Biochemist: What surface does this minibinder cover on its target, an ArsR family transcriptional regulator from Bacillota?

The target sequence is: MSSSYDSRLNKERAQIFKILGHPLRLAILDELRNGECCVQDLESRLGAEQSNISRHLSLLKQVGIIDCRKEGLFVYYFMAIPCIGNFFNCVNQVIMKRAENSRELCDKE

The 81-residue starting binder is: PSIDEEFEAVAAELAGDDRDYANYFRAYYRQFKEAEGDPEEQAEAIRKLREGAESFRQNVPSEKAELYYRLLSALIDRLEQ

Co-folded model of the target and the binder:
């Protein structure tokens, strides 16, 4: 049985968040925020196998987070939703606040 | 200045505080340039450039957003001609 929380919008949102919820995919996005990269660039910089990088790139592209373009013999990947940096900044603020709270609790002990 | 130089000048100004947008505009502009002779692919790149300009307008403080929205829109219009 469906419920109001199963709305199509929330299902689409959940798909995006599930795709973002992987450390290697987030590391790929960190590299692409410095500029477009081919698979070889990502393999070299992240120390992961090319087939694994390619699989994660495909997942990110399928949901529209990244896109690609061809130039000569190379395929270059880049961020397709440039406002995602605002989201990462908000998440980073939460992470930093959690670290500060943990340090304050330890200091009181 | 050539249109290439004007696009890069805008992207370079964005690269400080808005690097994700700078990279976005650079990538789709390069896609447009690589698509010479393919009107459908060039039209797609133009659509993406306009989406980016609108996204920038909506997500960045209005003073800066209106300036770069107008600059980018004018450059994109020139690409369609």
């Amino acid at each position: 049985m469906s419920s109001s929380y199963d709305s199509r919008l929330n299902k689409e949102r959940a798909q995006i968040f599930k795709i973002l919820g992987h450390p290697l995919r987030l590391a790929i996005l960190d590299e692409l925020r410095n500029g477009e990269c081919c698979v070889q660039d990502l393999e070299s910089r992240l120390g992961a196998e090319q087939s694994n990088i390619s699989r994660h790139l495909s997942l990110l592209k399928q949901v529209g987070i990244i896109d690609c373009r061809k130039e000569g013999l190379f395929v270059y990947y880049f961020m397709a939703i440039p406002c995602i940096g605002n989201f990462f900044n908000c998440v980073n603020q939460v992470i930093m606040k959690r670290a500060e709270n943990s340090r304050e609790l330890c200091d009181k002990e | 200045p050539s249109i290439d130089e004007e696009f890069e000048a805008v992207a370079a100004e964005l690269a400080g505080d808005d690097r994700d947008y700078a990279n976005y505009f650079r990538a789709y502009y390069r896609q447009f340039k690589e698509a010479e002779g393919d009107p459908e692919e060039q039209a797609e790149a133009i659509r993406k450039l306009r989406e980016g300009a609108e996204s920038f307008r909506q997500n960045v403080p209005s003073e800066k957003a209106e300036l770069y929205y107008r600059l980018l829109s004018a450059l994109i219009d020139r690409l369609e001609q």

Structural biologist: The binder's second helix lies across a nonpolar stretch formed by target Phe78, Ala80, Pro82 and Cys83, bordered by the target's charged Arg33, Glu36, Asp67, Arg69 and Glu71. All structures and effects on binding here are computed predictions, not measurements.

Biochemist: Take the starting binder as the reference, and suppose someone swaps in A27E and Q31I. Is that an upgrade?

Structural biologist: In helix 2, Ala27 rests on target Phe78 and Gln31 on target Arg69. The prediction is a large downgrade. Both new side chains touch Phe78, and Glu27 forms a salt bridge with Arg69, but it also sits near target Glu36, where repulsion may outweigh the gains.

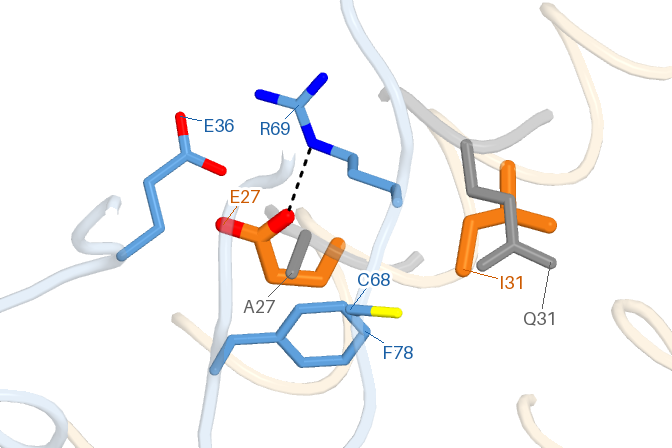
A27E and Q31I near target Glu36, Arg69 and Phe78, with old side chains gray, new ones orange and target residues blue. Only one of the repeated predictions is pictured each time, with dashes for its possible hydrogen bonds; the text follows the consensus of the predictions, so the two can differ.

Biochemist: Do N23D and Q31V render the binder less effective?

Structural biologist: Asn23 hydrogen-bonds to the backbone of target Arg33, while Gln31 meets target Arg69. Yes, predicted binding is weaker. Val31 still reaches Arg69, but Asp23 loses the hydrogen bond, perhaps because aspartate lacks asparagine's donor group.

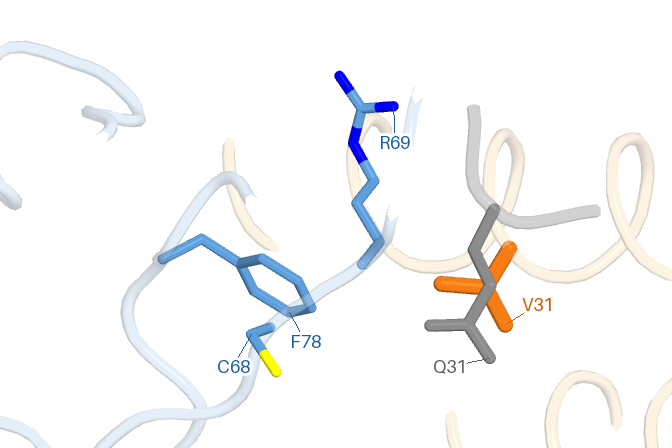
Q31V beside target Cys68, Arg69 and Phe78.

Biochemist: Is binding impaired by Y24F, Q31K and L71R?

Structural biologist: Tyr24 covers target Ala80 and Pro82, Gln31 touches target Arg69, and Leu71, in helix 4, has no stable target contact. Predicted binding is enhanced, and this candidate becomes the reference. Phe24 keeps the packing and Arg71 stays off the interface. Lys31 adds a salt bridge to target Asp67 and a hydrogen bond to the backbone of target Cys68, a plausible source of the gain, though its contribution isn't isolated.

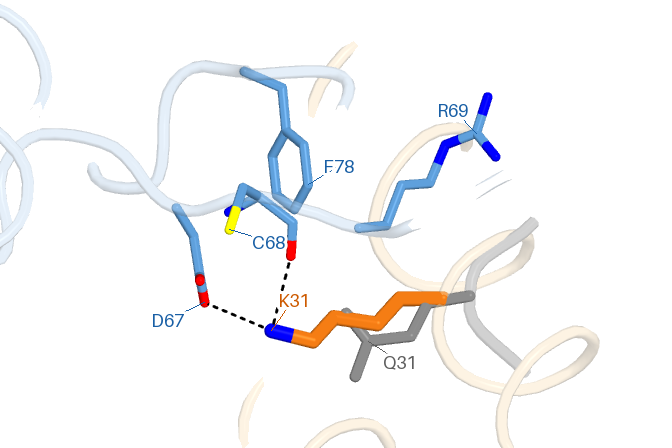
Q31K with target Asp67, Cys68, Arg69 and Phe78.

Biochemist: Would A27R with Y28K count as affinity-maturing?

Structural biologist: Both original residues touch target Phe78, and Tyr28 also contacts target Ala80 and hydrogen-bonds to target Asp67. No, predicted affinity erodes sharply. No reliable bound arrangement emerges, so I can only infer that long, charged side chains suit this largely nonpolar patch poorly.

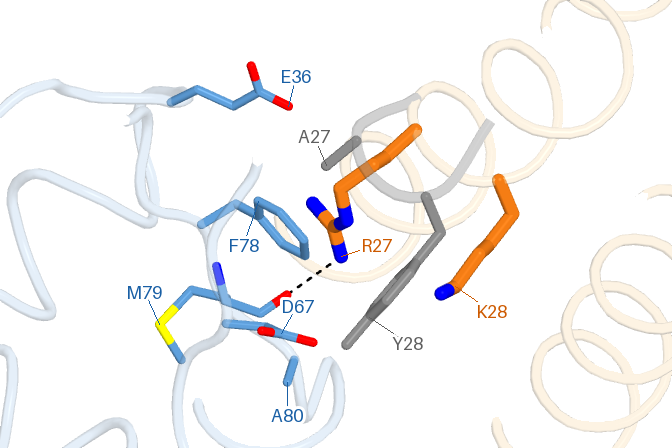
A27R and Y28K with target Glu36, Asp67, Phe78 and Ala80.

Biochemist: Is the D20W, K31N, E34Y candidate predicted to strengthen or weaken binding?

Structural biologist: Asp20 pairs with target Arg33, Lys31 pairs with target Asp67, and Glu34 lies near target Glu71. It's predicted to weaken it. Trp20 spreads over target Leu29, Met79 and Phe88, Asn31 hydrogen-bonds to target Arg69, and Tyr34 leans on Arg69 and Glu71. The added packing apparently cannot replace the lost salt bridges.

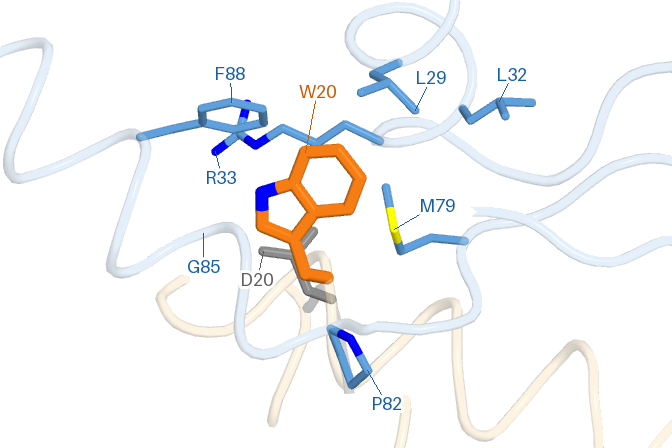
D20W among target Leu29, Arg33, Met79, Pro82 and Phe88.

Biochemist: Do Y28D, R30W and K31I do anything to binding at all?

Structural biologist: Tyr28 and Lys31 both engage target Asp67, and Arg30 forms a salt bridge with target Glu36. Yes, they greatly weaken modelled binding. The binder can't be placed with confidence. Removing positive charges while bringing an acid toward Asp67 probably spoils the charge match.

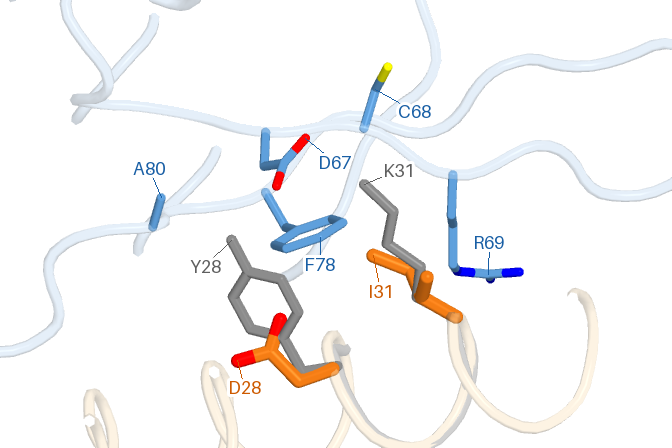
K31I and Y28D laid onto the reference's pose, near target Asp67, Arg69 and Phe78.

Biochemist: Suppose D20E and K31G go in. Would that be an upgrade?

Structural biologist: Asp20 pairs with target Arg33, and Lys31 reaches target Asp67, Cys68 and Arg69. No, a predicted downgrade. Glu20 keeps the salt bridge, whereas Gly31 only grazes Arg69, so losing the lysine seems the likelier cause.

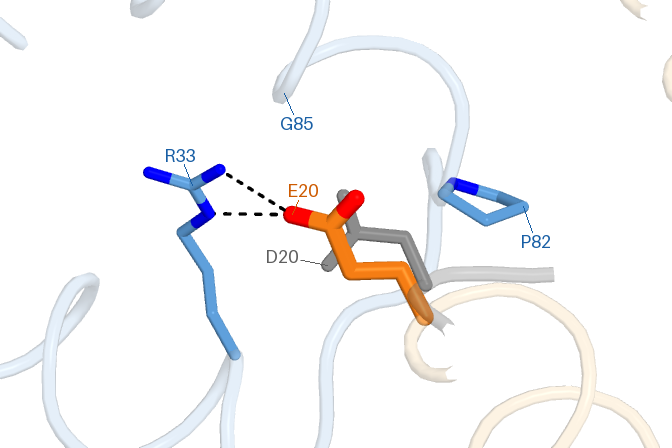
D20E beside target Arg33, Pro82 and Gly85.

Biochemist: Do Y21F, F24W and Y28F make the binder less effective?

Structural biologist: Tyr21 lies on target Pro82 and Cys83, Phe24 on target Ala80 and Pro82, and Tyr28 hydrogen-bonds to target Asp67. Yes, far less effective in the prediction. Phe21 loses Cys83 and Phe28 loses Asp67, while Trp24 gains a hydrogen bond to Ala80's backbone. The missing hydroxyl at binder position 28 or tryptophan's bulk could be responsible.

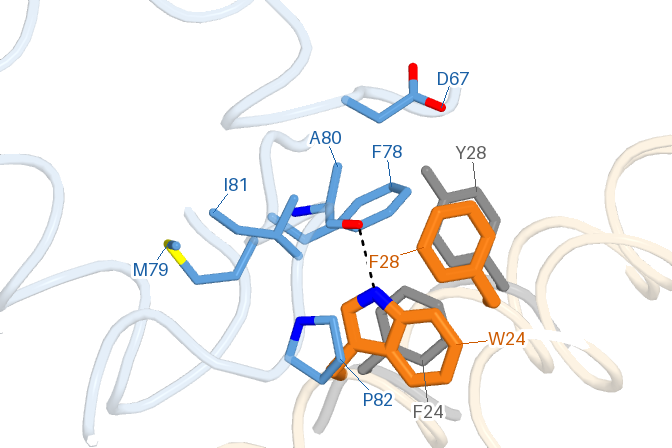
Y28F and F24W with target Asp67, Phe78, Ala80 and Pro82.

Biochemist: Is binding impaired by R30K, K31Y and E34S?

Structural biologist: Arg30 pairs with target Glu36, Lys31 with target Asp67, and Glu34 neighbors target Glu71. No, predicted binding is preserved, and the reference stays. Lys30 keeps its salt bridge and Ser34 makes little contact. Tyr31 gives up Asp67 but lies against target Cys68, Arg69 and Phe78, which may compensate.

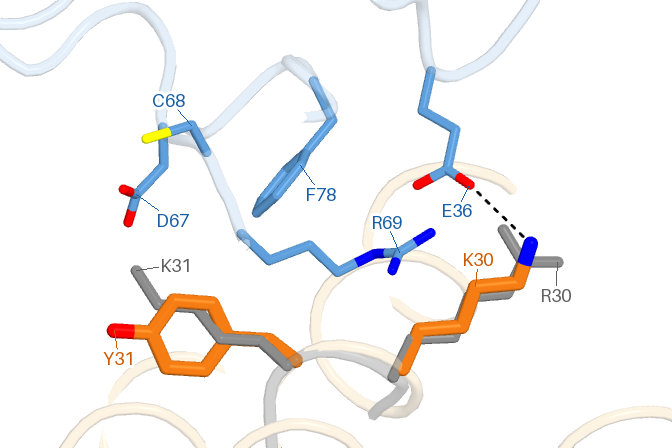
K31Y and R30K with target Glu36, Asp67, Arg69 and Phe78.

Biochemist: Would F24N, A27G and N59Y mature affinity?

Structural biologist: Phe24 covers target Ala80 and Pro82, Ala27 meets target Phe78, and Asn59, in helix 3, brushes target Cys83 and Asn86. No, computed affinity erodes. Asn24 hydrogen-bonds to the target backbone at Met79 and Ala80, while Gly27 and Tyr59 make only faint contact. Reduced nonpolar packing and glycine's tendency to loosen helices may both matter.

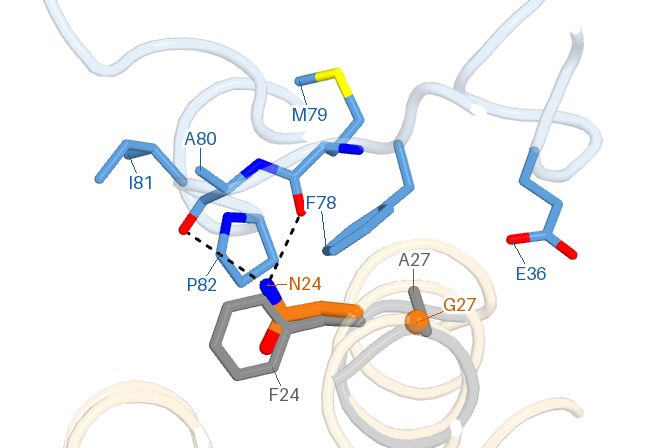
F24N and A27G near target Phe78, Met79, Ala80 and Pro82.

Biochemist: Should D20V, Y21G and N59A strengthen or weaken binding?

Structural biologist: Asp20 pairs with target Arg33, Tyr21 covers target Pro82 and Cys83, and Asn59 skims Cys83. They're predicted to weaken it severely. Val20 touches target Arg33 and Met79 without a salt bridge, and Gly21 and Ala59 make no lasting contact. This end of the interface probably loses both charge pairing and packing.

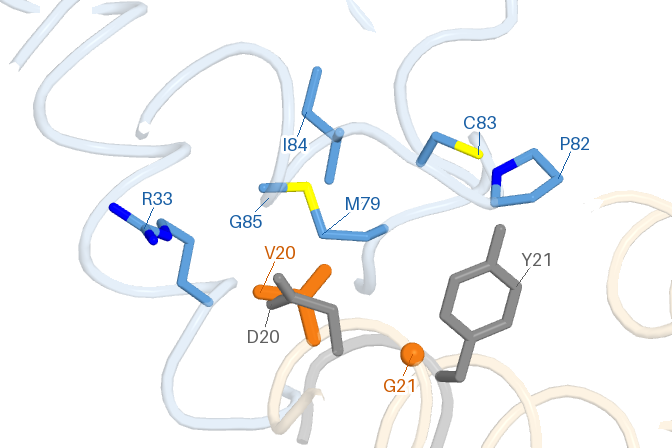
D20V and Y21G with target Arg33, Met79, Pro82 and Cys83.

Biochemist: Does combining Y21F, Y28T and K31N do anything?

Structural biologist: Tyr21 sits on target Pro82 and Cys83, Tyr28 on target Phe78, and both Tyr28 and Lys31 bond to target Asp67. Yes, expected binding falls steeply. There is no trustworthy pose to inspect, but replacing both partners of Asp67 is a reasonable suspect.

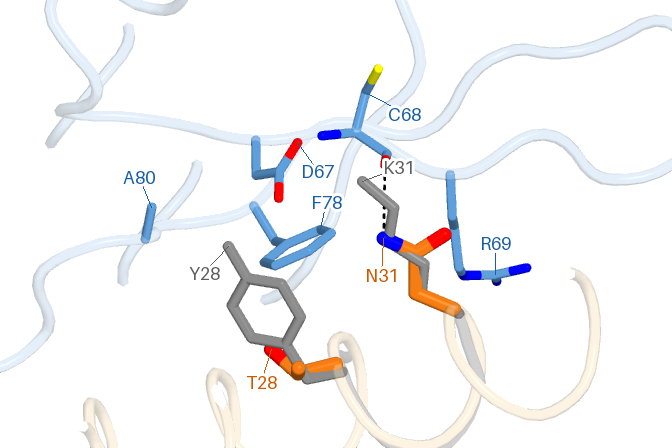
K31N and Y28T with target Asp67, Arg69 and Phe78.

Biochemist: Would swapping in Y21F and E34D be an upgrade?

Structural biologist: Tyr21 contacts target Pro82 and Cys83, and Glu34 is close to target Glu71. The prediction is more of a wash, so neither is kept. Phe21 retains only Pro82, and Asp34 pairs with target Arg69 while remaining near Glu71. Tyr21's hydroxyl looks dispensable, suggesting that the earlier losses involving Y21F come mainly from the accompanying substitutions.

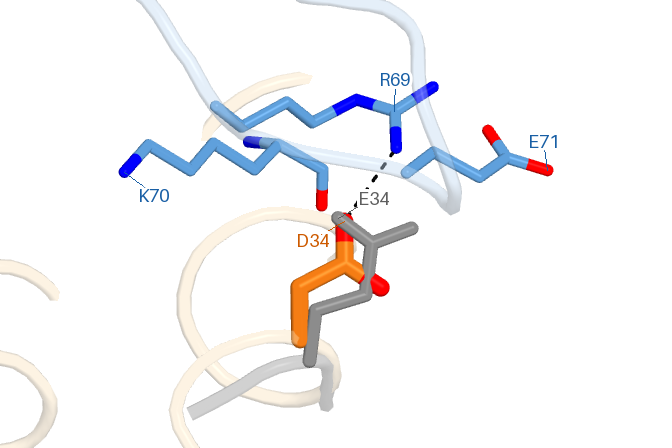
E34D beside target Arg69, Lys70 and Glu71.

Biochemist: Do R19K, Y21H and Y28Q leave the binder less effective?

Structural biologist: Arg19 grazes target Arg33 and Asn34, Tyr21 covers target Pro82 and Cys83, and Tyr28 spans target Asp67, Phe78 and Ala80. Yes, less effective as modelled. Lys19 hydrogen-bonds to Asn34 and His21 keeps the packing, but Gln28 scarcely reaches Phe78, which again points to losing Tyr28.

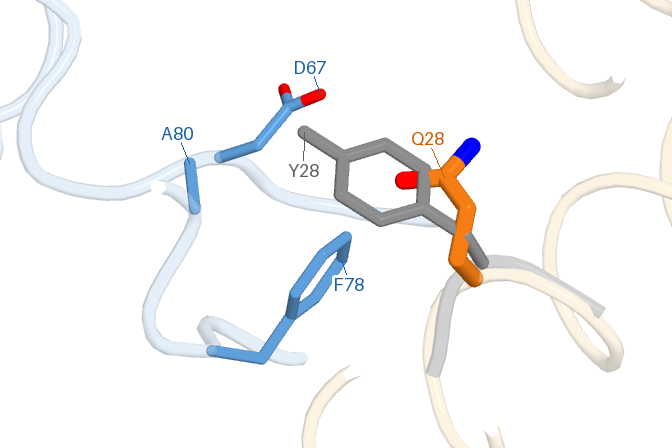
Y28Q with target Asp67, Phe78 and Ala80.

Biochemist: Do E34Q and R71K impair binding?

Structural biologist: Glu34 lies near target Glu71, while the binder's Arg71 has no persistent contact. No, computed binding holds level, and the reference is unchanged. Gln34 hydrogen-bonds to target Arg69 and the backbone of target Lys70, and Lys71 stays clear. Binder position 34 seems tolerant of different polar side chains.

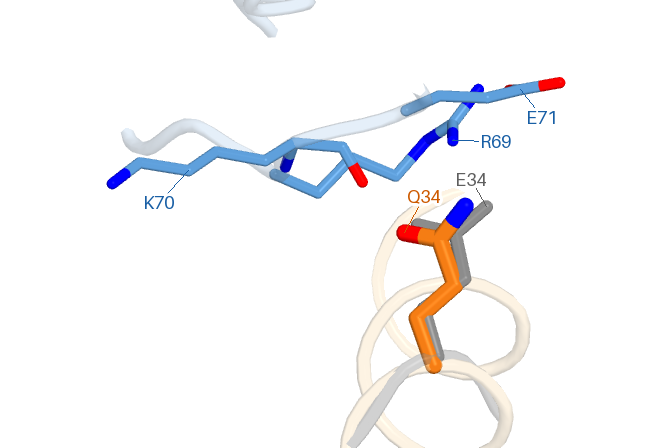
E34Q beside target Arg69, Lys70 and Glu71.

Biochemist: Would F56I with K64N be considered affinity-maturing?

Structural biologist: Neither Phe56 in helix 3 nor Lys64 in helix 4 consistently touches the target. Yes, predicted affinity improves, making this candidate the reference. The new residues make no steady contact either, so direct contacts don't explain it. Binder Asn59 now rests on target Cys83 and makes a backbone hydrogen bond to target Asn86, possibly reflecting a shift in helix packing.

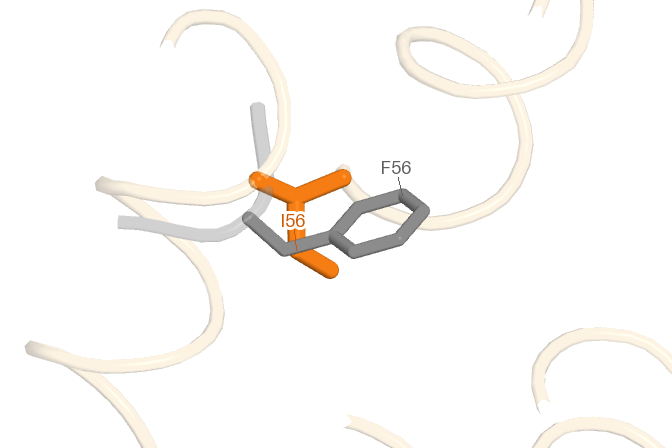
F56I, with no target residue close enough to draw.

Biochemist: Are A27L, K31Y and K48S predicted to strengthen or weaken binding?

Structural biologist: Ala27 touches target Phe78, Lys31 pairs with target Asp67, and Lys48, in helix 3, hydrogen-bonds to the backbone of target Ala80. They're predicted to weaken it greatly, leaving no dependable pose. Since K31Y is tolerated in another combination, crowding by Leu27 or loss of the Lys48 bond seems more likely.

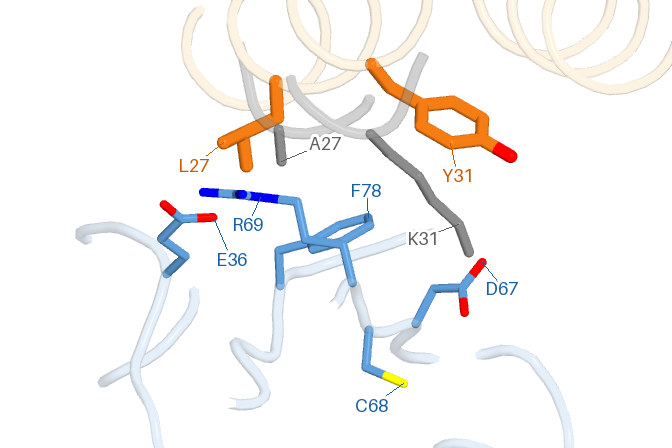
K31Y and A27L with target Glu36, Asp67, Arg69 and Phe78.

Biochemist: Which design comes out best overall?

Structural biologist: The one carrying Y24F, Q31K, F56I, K64N and L71R, which has a confidently modelled interface and better predicted binding than the start.

Its sequence is: PSIDEEFEAVAAELAGDDRDYANFFRAYYRKFKEAEGDPEEQAEAIRKLREGAESIRQNVPSENAELYYRRLSALIDRLEQ

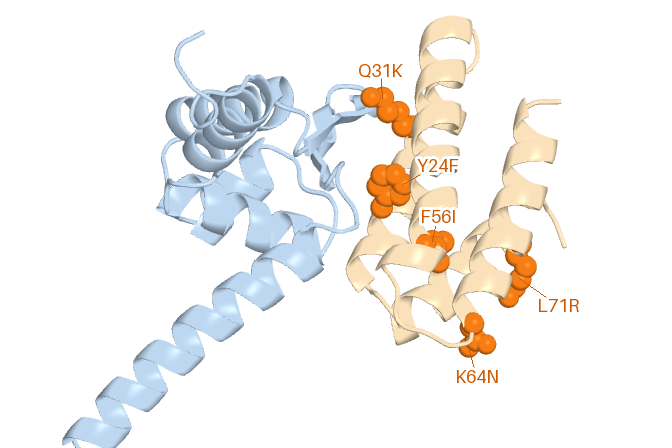
The final complex, with the target pale blue, the binder pale orange and side chains that differ from the start as orange spheres.

Biochemist: So what does this target want from a binder?

Structural biologist: The substitutions come in groups, so individual roles are inferred. The predictions favor a helix with rings at binder positions 21 and 24 over target Pro82, a small alanine at 27 against target Phe78, and a tyrosine at 28 that both packs and hydrogen-bonds to target Asp67.

Around that center, they favor an acid at 20 and asparagine at 23 for target Arg33, a positive charge at 30 for target Glu36, and lysine at 31 for target Asp67, although tyrosine can serve there. Binder position 34 is permissive, Lys48 and Asn59 add contacts from helix 3, and positions outside the interface can help. The predictions argue against enlarging Ala27, replacing Tyr28, putting glycine in the contact helix, or trading Asp20's salt bridge for nonpolar bulk.